Q: How can a binder grip a site where greasy and aromatic side chains lie among charges of both signs? The target is a TrmB family transcriptional regulator from Halobacteria, and the design is a 63-residue minibinder.

Target: MRYKVAPPPRSLSFLRTAREAIPLVPDSEADCCRAIQTATDVTARETAQKYLVFLQALGLVAESERGYYRTQTDPDRAALASAFEDSVFGVDALLGALGSEPVDAEAAFDTLRDEVPRWERERHADWEAVWLDRVTNLLEWAVLFGLAEETADGYRQSTDGTNQ

Starting binder: QSSAFTEEMDELFEQFAREYFARARENAEEDAEEDGEEEAEKLLENLYDAFDDYLYQYYFRRR

In silico complex, binder last:
């Protein structure tokens, strides 16, 4: 299943630290969230839970009937990029909206408006601000994973040839 | 393509919401509410929270 919402962007070092906080032997969601809070600067339980789910979407964490556990895969950037594209909602559409000309986050969001589910637009009175923030998070993660490039003029497709 | 996934989520929500409100109506046969607008807003917020849980289970959990 694709992850619907990406959390605020962090570093590759953060992802590795958070992944290493999750045990190899399955543990409860509450204990895994606490482990992330202890190992990183994440203070809120709800925020830790968002990162736990994101680690799962990236293939760094898995769920069994007995809880969450760290997978054996030691991720490189290319593997994270592939999992991000495959598992996170909106990424494929976002990358498809990027070309060689840089665009800012607002312009990228404008091309994706029709992809926002109707129930999400009805759920939030300020849904455009909510989804602009979500698109901004996606762009920043895409840059971190090498799927996009941030320039002084905005975001564009990656020049290393991994984009399309 | 991306539209197909969005349409699927909207269809799931519509089906879920129909059942949710049908059950809420059955429970409200016990007539109760004086503050209809506040109760409707609370019911709607509960719907979205319940759907978040349903969507997570639908797409993330194994059977």
């Amino acid at each position: 299943m694709r992850y619907k919402v990406a959390p605020p962007p962090r570093s590759l070092s953060f992802l590795r630290t958070a992944r290493e906080a999750i045990p190899l032997v399955p543990d409860s969601e509450a204990d895994c969230c606490r482990a992330i809070q202890t190992a990183t600067d994440v203070t809120a339980r709800e925020t830790a839970q968002k990162y736990l789910v994101f680690l799962q979407a990236l293939g760094l964490v898995a769920e069994s009937e007995r809880g969450y556990y760290r997978t054996q895969t030691d991720p490189d950037r290319a593997a994270l990029a592939s999992a991000f594209e495959d598992s996170v909602f909106g990424v494929d559409a976002l990358l498809g909206a990027l070309g060689s000309e840089p665009v800012d986050a607002e312009a990228a969001f404008d091309t994706l408006r029709d992809e926002v589910p109707r129930w999400e637009r009805e759920r939030h009175a300020d849904w455009e601000a909510v989804w602009l923030d979500r698109v901004t998070n996606l762009l920043e993660w895409a840059v971190l994973f090498g799927l996009a490039e941030e320039t002084a003029d905005g975001y564009r497709q990656s020049t290393d040839g991994t984009n399309q | 393509q991306s539209s197909a996934f969005t349409e699927e989520m909207d269809e799931l929500f519509e089906q879920f919401a129909r059942e949710y409100f049908a059950r809420a109506r059955e429970n409200a046969e016990e007539d109760a509410e004086e503050d209809g607008e506040e109760e409707a807003e609370k019911l709607l917020e509960n719907l979205y929270d319940a759907f978040d849980d349903y969507l997570y289970q639908y797409y993330f959990r194994r059977r």

A: It has to cover nonpolar surface while leaving the charges with partners or water. Every structure and binding effect here is computed, and none is measured. Each candidate adds mutations to the reference, the best binder so far.

Q: Binder D10, in helix 1, hydrogen-bonds to the backbone of target R118 and W119, while Y56, in helix 2, grazes target Q56, E63 and Y68. Is D10V/Y56W likely to strengthen binding?

A: No, it probably weakens it, and the start remains the reference. No reliable bound structure emerges. Valine's side chain cannot accept those hydrogen bonds, though the bulkier tryptophan may also matter.

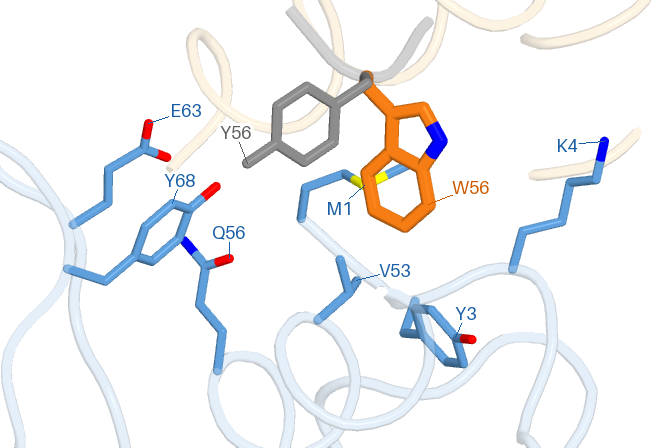
Y56W overlaid on the reference pose near target Q56, E63 and Y68, with the old side chain gray, the new one orange and target residues blue. Dashes in these pictures mark polar contacts in a single prediction; the description keeps to bonds found in a majority of the models.

Q: In helix 1, binder F5 rests on target F89, and M9 on target F89 and P117. L44, in helix 2, has no lasting contact. Gain, loss or no change from F5D/M9Q/L44M?

A: A predicted gain, and all three carry forward. D5 still lies against target F89, while Q9 keeps target P117 and hydrogen-bonds to target W119. That bond may help, since an amide can both pack and satisfy a polar group, but its effect isn't isolated.

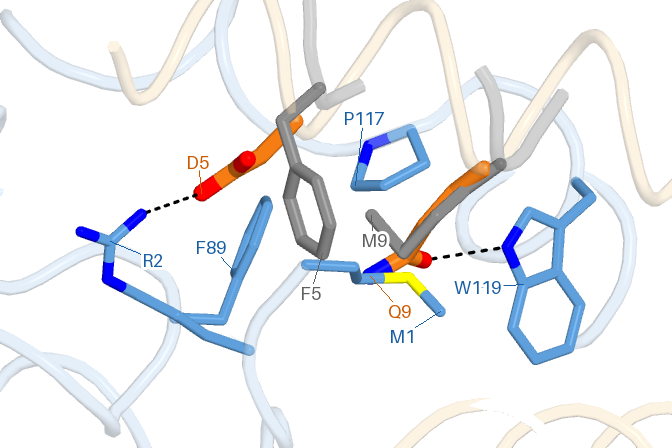
M9Q and F5D beside target F89, P117 and W119.

Q: Binder T6 hydrogen-bonds to the backbone of target E115, Q9 bonds to target W119, and D52, in helix 2, forms salt bridges with target K4 and R123. Is T6K/Q9F/D52E better, worse or the same as the reference?

A: Far worse in the prediction, with no credible docking. Two hydrogen bonds are probably lost, and the longer glutamate may misplace its charge.

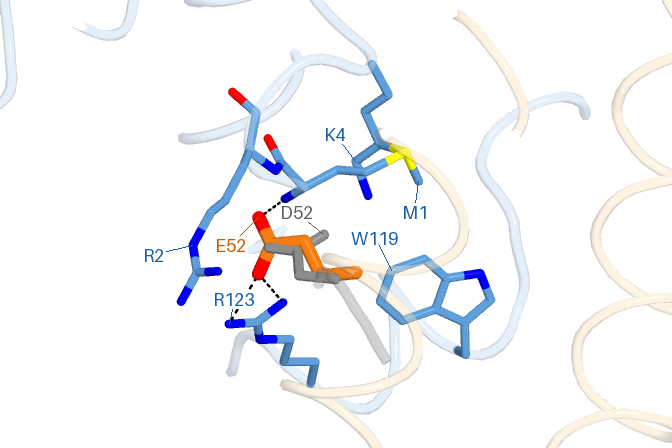
D52E with target K4, W119 and R123.

Q: Binder S2, in the opening loop, touches target A93, and F60, in helix 2, lies against target Y3, V53, Q56 and A57. Does S2P/F60K leave affinity intact?

A: Predicted affinity actually increases, making this the reference. P2 brushes target D114 and E115, and K60 forms a salt bridge with target E63. That pairing may help offset two losses: binder E14's bridge to target R118 and binder Y56's hydrogen bond to target E63.

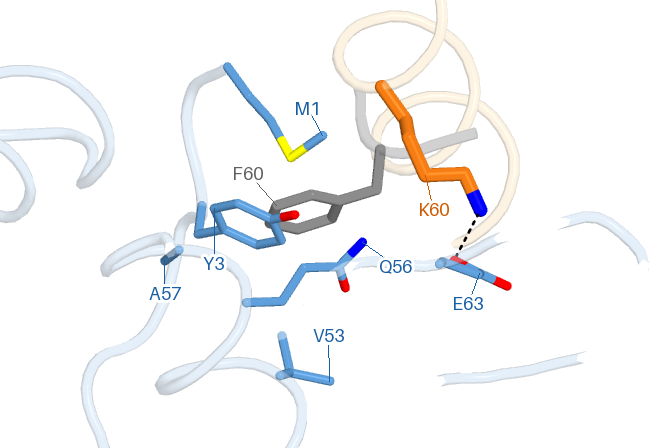
F60K among target Y3, V53, Q56, A57 and E63.

Q: Binder R23 in helix 1, D31 in a loop and Y58 in helix 2 make no consistent contact. How does R23K/D31N/Y58W change binding?

A: It sharply erodes predicted binding, leaving no trustworthy pose. The contacts don't explain why.

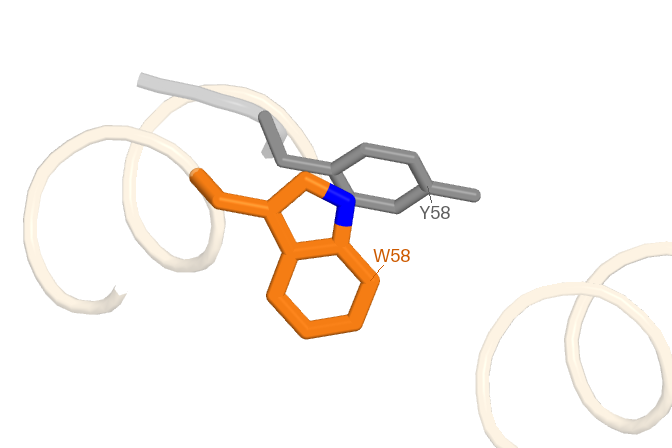
Y58W overlaid on the reference pose, with no target residue near enough to draw.

Q: Binder Y56 now sits against target Y3 and V53 and hydrogen-bonds to target Q56, while binder Y58 remains unengaged. Can Y56L/Y58W be regarded as beneficial?

A: No, it is predicted to be highly detrimental, and its placement is uncertain. Leucine cannot make tyrosine's hydrogen bond. Y58W also recurs from the previous candidate, which makes it suspect, though it never appears alone.

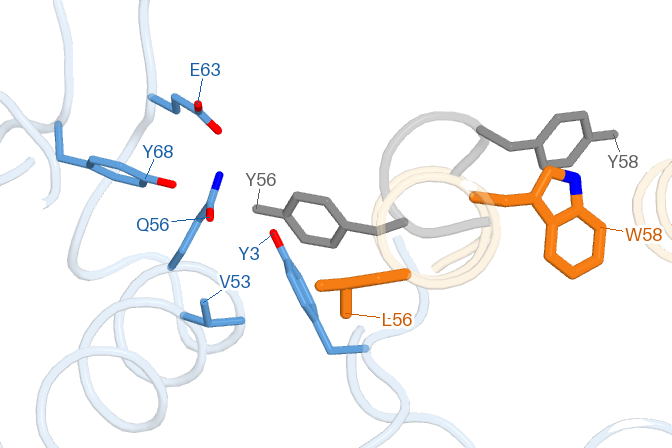
Y56L and Y58W overlaid on the reference pose near target Y3, V53 and Q56.

Q: In helix 2, binder Y48 lies against target W119, E122 and R123, and Y59 skims target M1 and R2. The binder's terminal R63 grazes target M1. Is Y48R/Y59W/R63K likely to strengthen binding?

A: No, it probably weakens it greatly, and no dependable complex emerges. One plausible cause is trading the ring at 48 for a positive charge beside target R123.

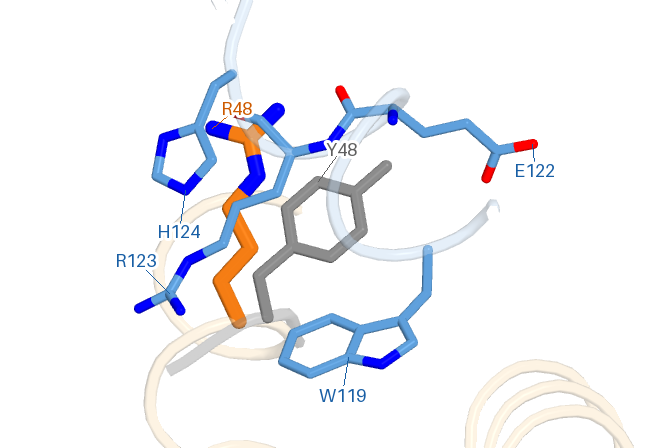
Y48R overlaid on the reference pose beside target W119, E122 and R123.

Q: Binder S3 hydrogen-bonds to target E115 through both backbone and side chain, and F51, in helix 2, leans on target W119. Gain, loss or no change from S3T/F51Y?

A: A large predicted loss, without a convincing pose. Threonine's extra methyl might crowd the loop, or tyrosine's hydroxyl might be buried without a partner.

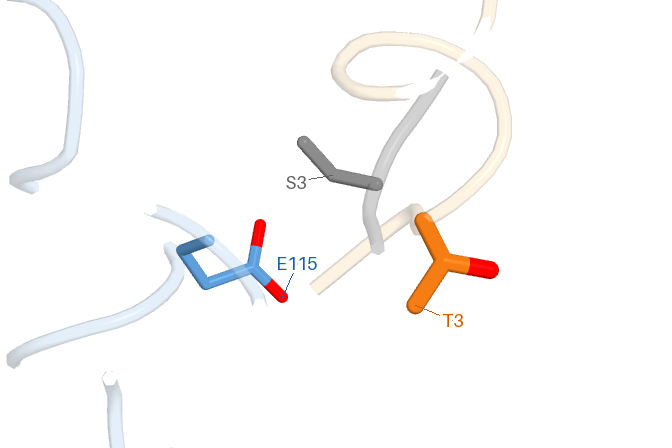
S3T overlaid on the reference pose next to target E115.

Q: Binder D49 pairs with target R123, D52 with target K4 and R123, and F51 meets target W119. Is D49N/F51M/D52N better, worse or the same?

A: Far worse, as modelled, with no settled binding position. Asparagine keeps aspartate's size but drops its charge, so the salt bridges probably matter. Losing the ring at 51 could contribute too.

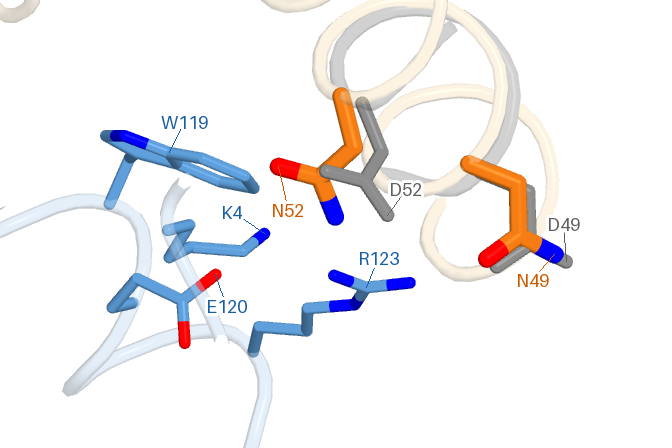
D52N and D49N overlaid on the reference pose near target K4, E120 and R123.

Q: Binder A40, in helix 2, has no lasting contact. Y56 meets target Y3, V53 and Q56, and Y59 only skims target M1 and R2. Does A40R/Y56L/Y59W leave affinity intact?

A: Computed affinity actually rises, and this becomes the reference. W59 spreads across target R2, Y3, V53, Q56 and A57, L56 keeps target Y3, and R40 stays unengaged. Binder Q9, L55 and Y58 also gain contact with target M1.

The broad indole plausibly suits this partly nonpolar patch, with the smaller leucine making room. Y56L and Y59W each appear in an earlier losing candidate, so they may need each other, or their companions there may be at fault.

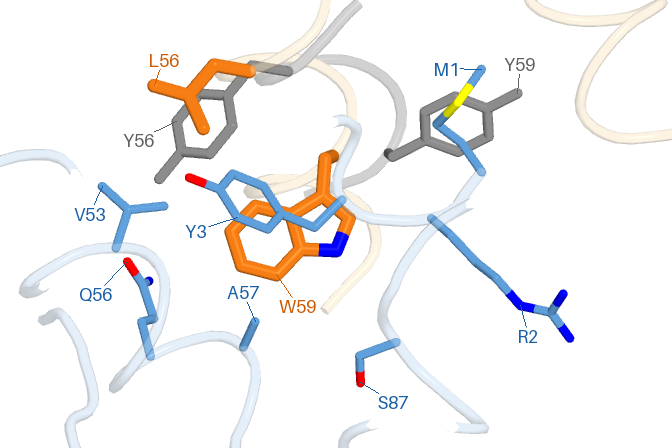
Y59W and Y56L with target R2, Y3, V53, Q56 and A57.

Q: Binder D5 now pairs with target R2 and touches target F89. Y48 covers target W119, E122 and R123, and K60 bonds to target E63 and Y68. How does D5E/Y48E/K60E change binding?

A: It severely erodes modelled binding, and the pose is unresolved. E60 would put like charges together at target E63, while E48 gives up a ring for an acid near target E122.

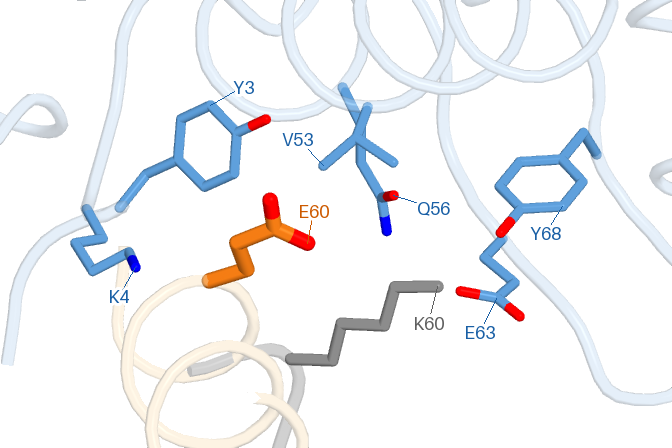
K60E overlaid on the reference pose near target E63 and Y68.

Q: Binder Q1 makes a backbone hydrogen bond to target D114, E8 in helix 1 touches target M1, and W59 covers the patch around target Y3 and V53. Can Q1G/E8A/W59Y be regarded as beneficial?

A: No, it is predicted to be detrimental. Y59 reaches only target M1 and R2, G1 just brushes target D114 and E115, and A8 has no stable partner. Binder Q9 and L55 lose target M1 too. Reduced coverage by the smaller ring is a likely contributor.

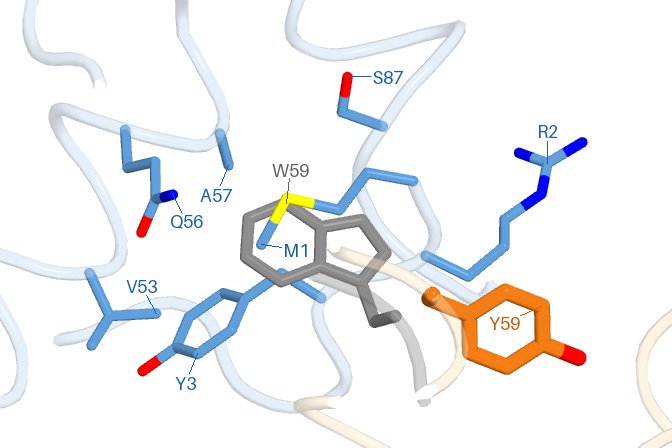
W59Y among target M1, R2, Y3 and V53.

Q: Binder P2 grazes target D114 and E115, R63 grazes target Q56, and Y48 rests on target W119, E122 and R123. Is P2W/Y48K/R63L likely to strengthen binding?

A: No, it probably weakens it a great deal, with no reliable docking. Arginine, glutamate and lysine at 48 all accompany large losses, suggesting that the ring matters, although other mutations are present each time.

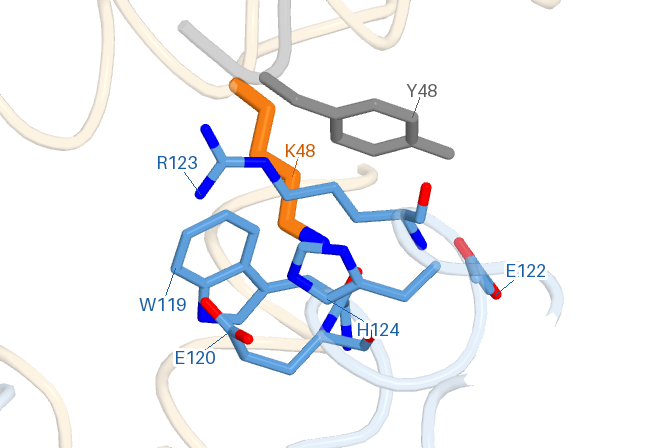
Y48K overlaid on the reference pose beside target W119, E122 and R123.

Q: Binder E37, in helix 2, has no regular target partner, while W59 spans target R2, Y3, V53, Q56 and A57. Gain, loss or no change from E37P/W59Y?

A: A large computed loss, with no clear bound arrangement. Proline lacks a backbone NH and may disturb the helix, compounding the removal of the indole.

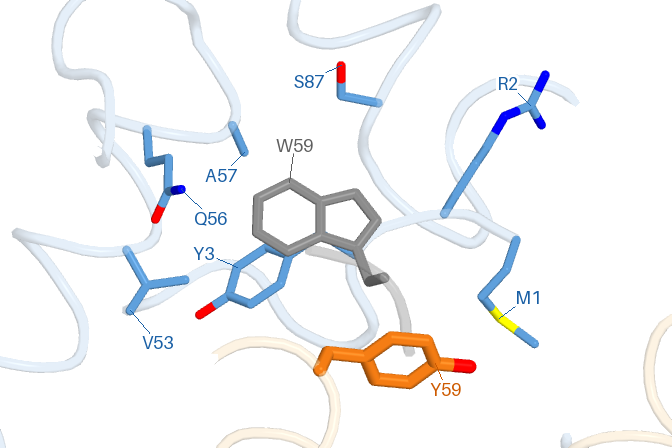
W59Y overlaid on the reference pose near target Y3, V53, Q56 and A57.

Q: Binder S3 bonds to target E115, F51 meets target W119, and Y58 touches target M1. Is S3E/F51Y/Y58R better, worse or the same?

A: Far worse, by prediction. Y51 still meets target W119, but E3 and R58 hold no steady contacts. Binder D5 loses target R2 and F89, and T6 loses its bond to the backbone of target E115. Repulsion between binder E3 and target E115 may dislodge that end of the binder.

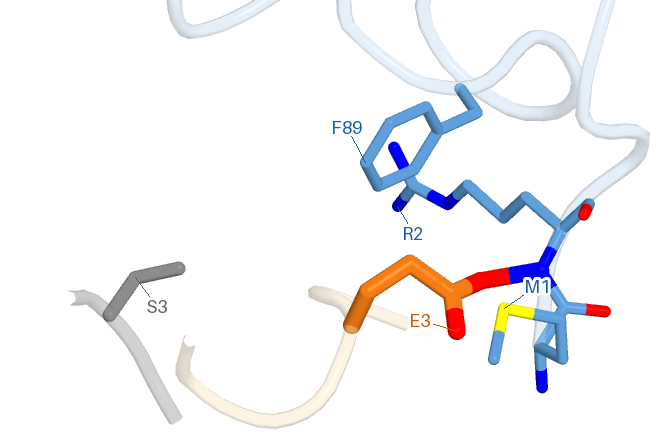
S3E, with the reference binder overlaid on the new pose, alongside target M1, R2 and F89.

Q: Binder F13, in helix 1, rests on target W119. In helix 2, L56 touches target Y3 and R62 has no stable contact. Does F13M/L56M/R62K leave affinity intact?

A: No, predicted affinity drops steeply. M13 still touches target W119, M56 only grazes target V53, and K62 stays free. Binder W59 also loses target V53. Flexible methionines may pack less firmly, but these modest shifts don't fully explain so large a drop.

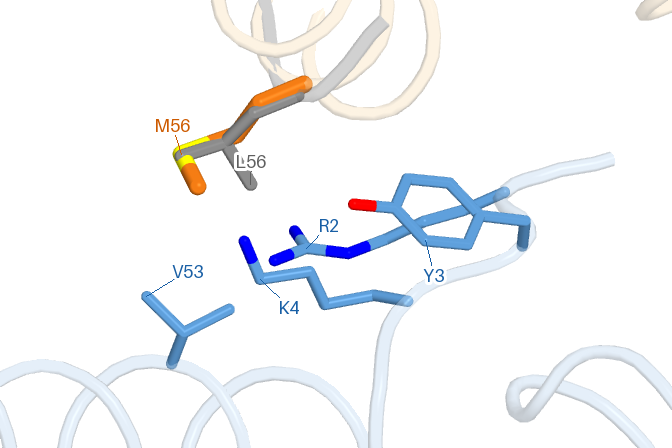
L56M near target Y3, K4 and V53.

Q: Which design comes out best overall?

A: The one carrying S2P/F5D/M9Q/A40R/L44M/Y56L/Y59W/F60K. It is predicted to bind far better than the start, and its interface is modelled with confidence.

Final binder: QPSADTEEQDELFEQFAREYFARARENAEEDAEEDGEEEREKLMENLYDAFDDYLLQYWKRRR

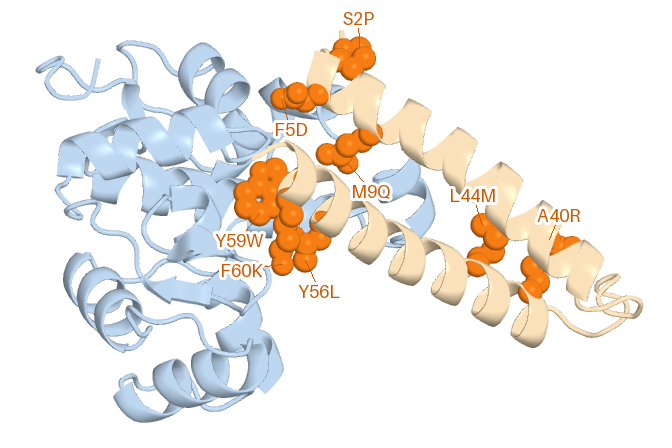
The final complex, with the target pale blue, the binder pale orange and side chains that differ from the start as orange spheres.

Q: What does this target want from a binder?

A: The predictions favor small or polar hydrogen-bonding residues along target E115 to W119, supplied by binder S3, T6, Q9 and D10. They also favor aromatic rings around target W119, from binder F13, Y48 and F51. At the patch around target Y3 and V53, they prefer a broad ring beside a compact aliphatic residue, binder W59 and L56, with binder L55 and Y58 covering target M1.

The preferred charges complement the site: binder D49 and D52 face target R123, D52 also meets target K4, D5 meets target R2, and K60 meets target E63.

The predictions disfavor candidates that put a charge at binder position 48, an acid at 3 or 60, or proline in helix 2, and those that remove the acids at 10, 49 and 52 or shrink W59. Even mild-looking swaps such as F51Y and Y58W appear only in losing candidates. Since every candidate combines mutations, each single-position preference remains an inference.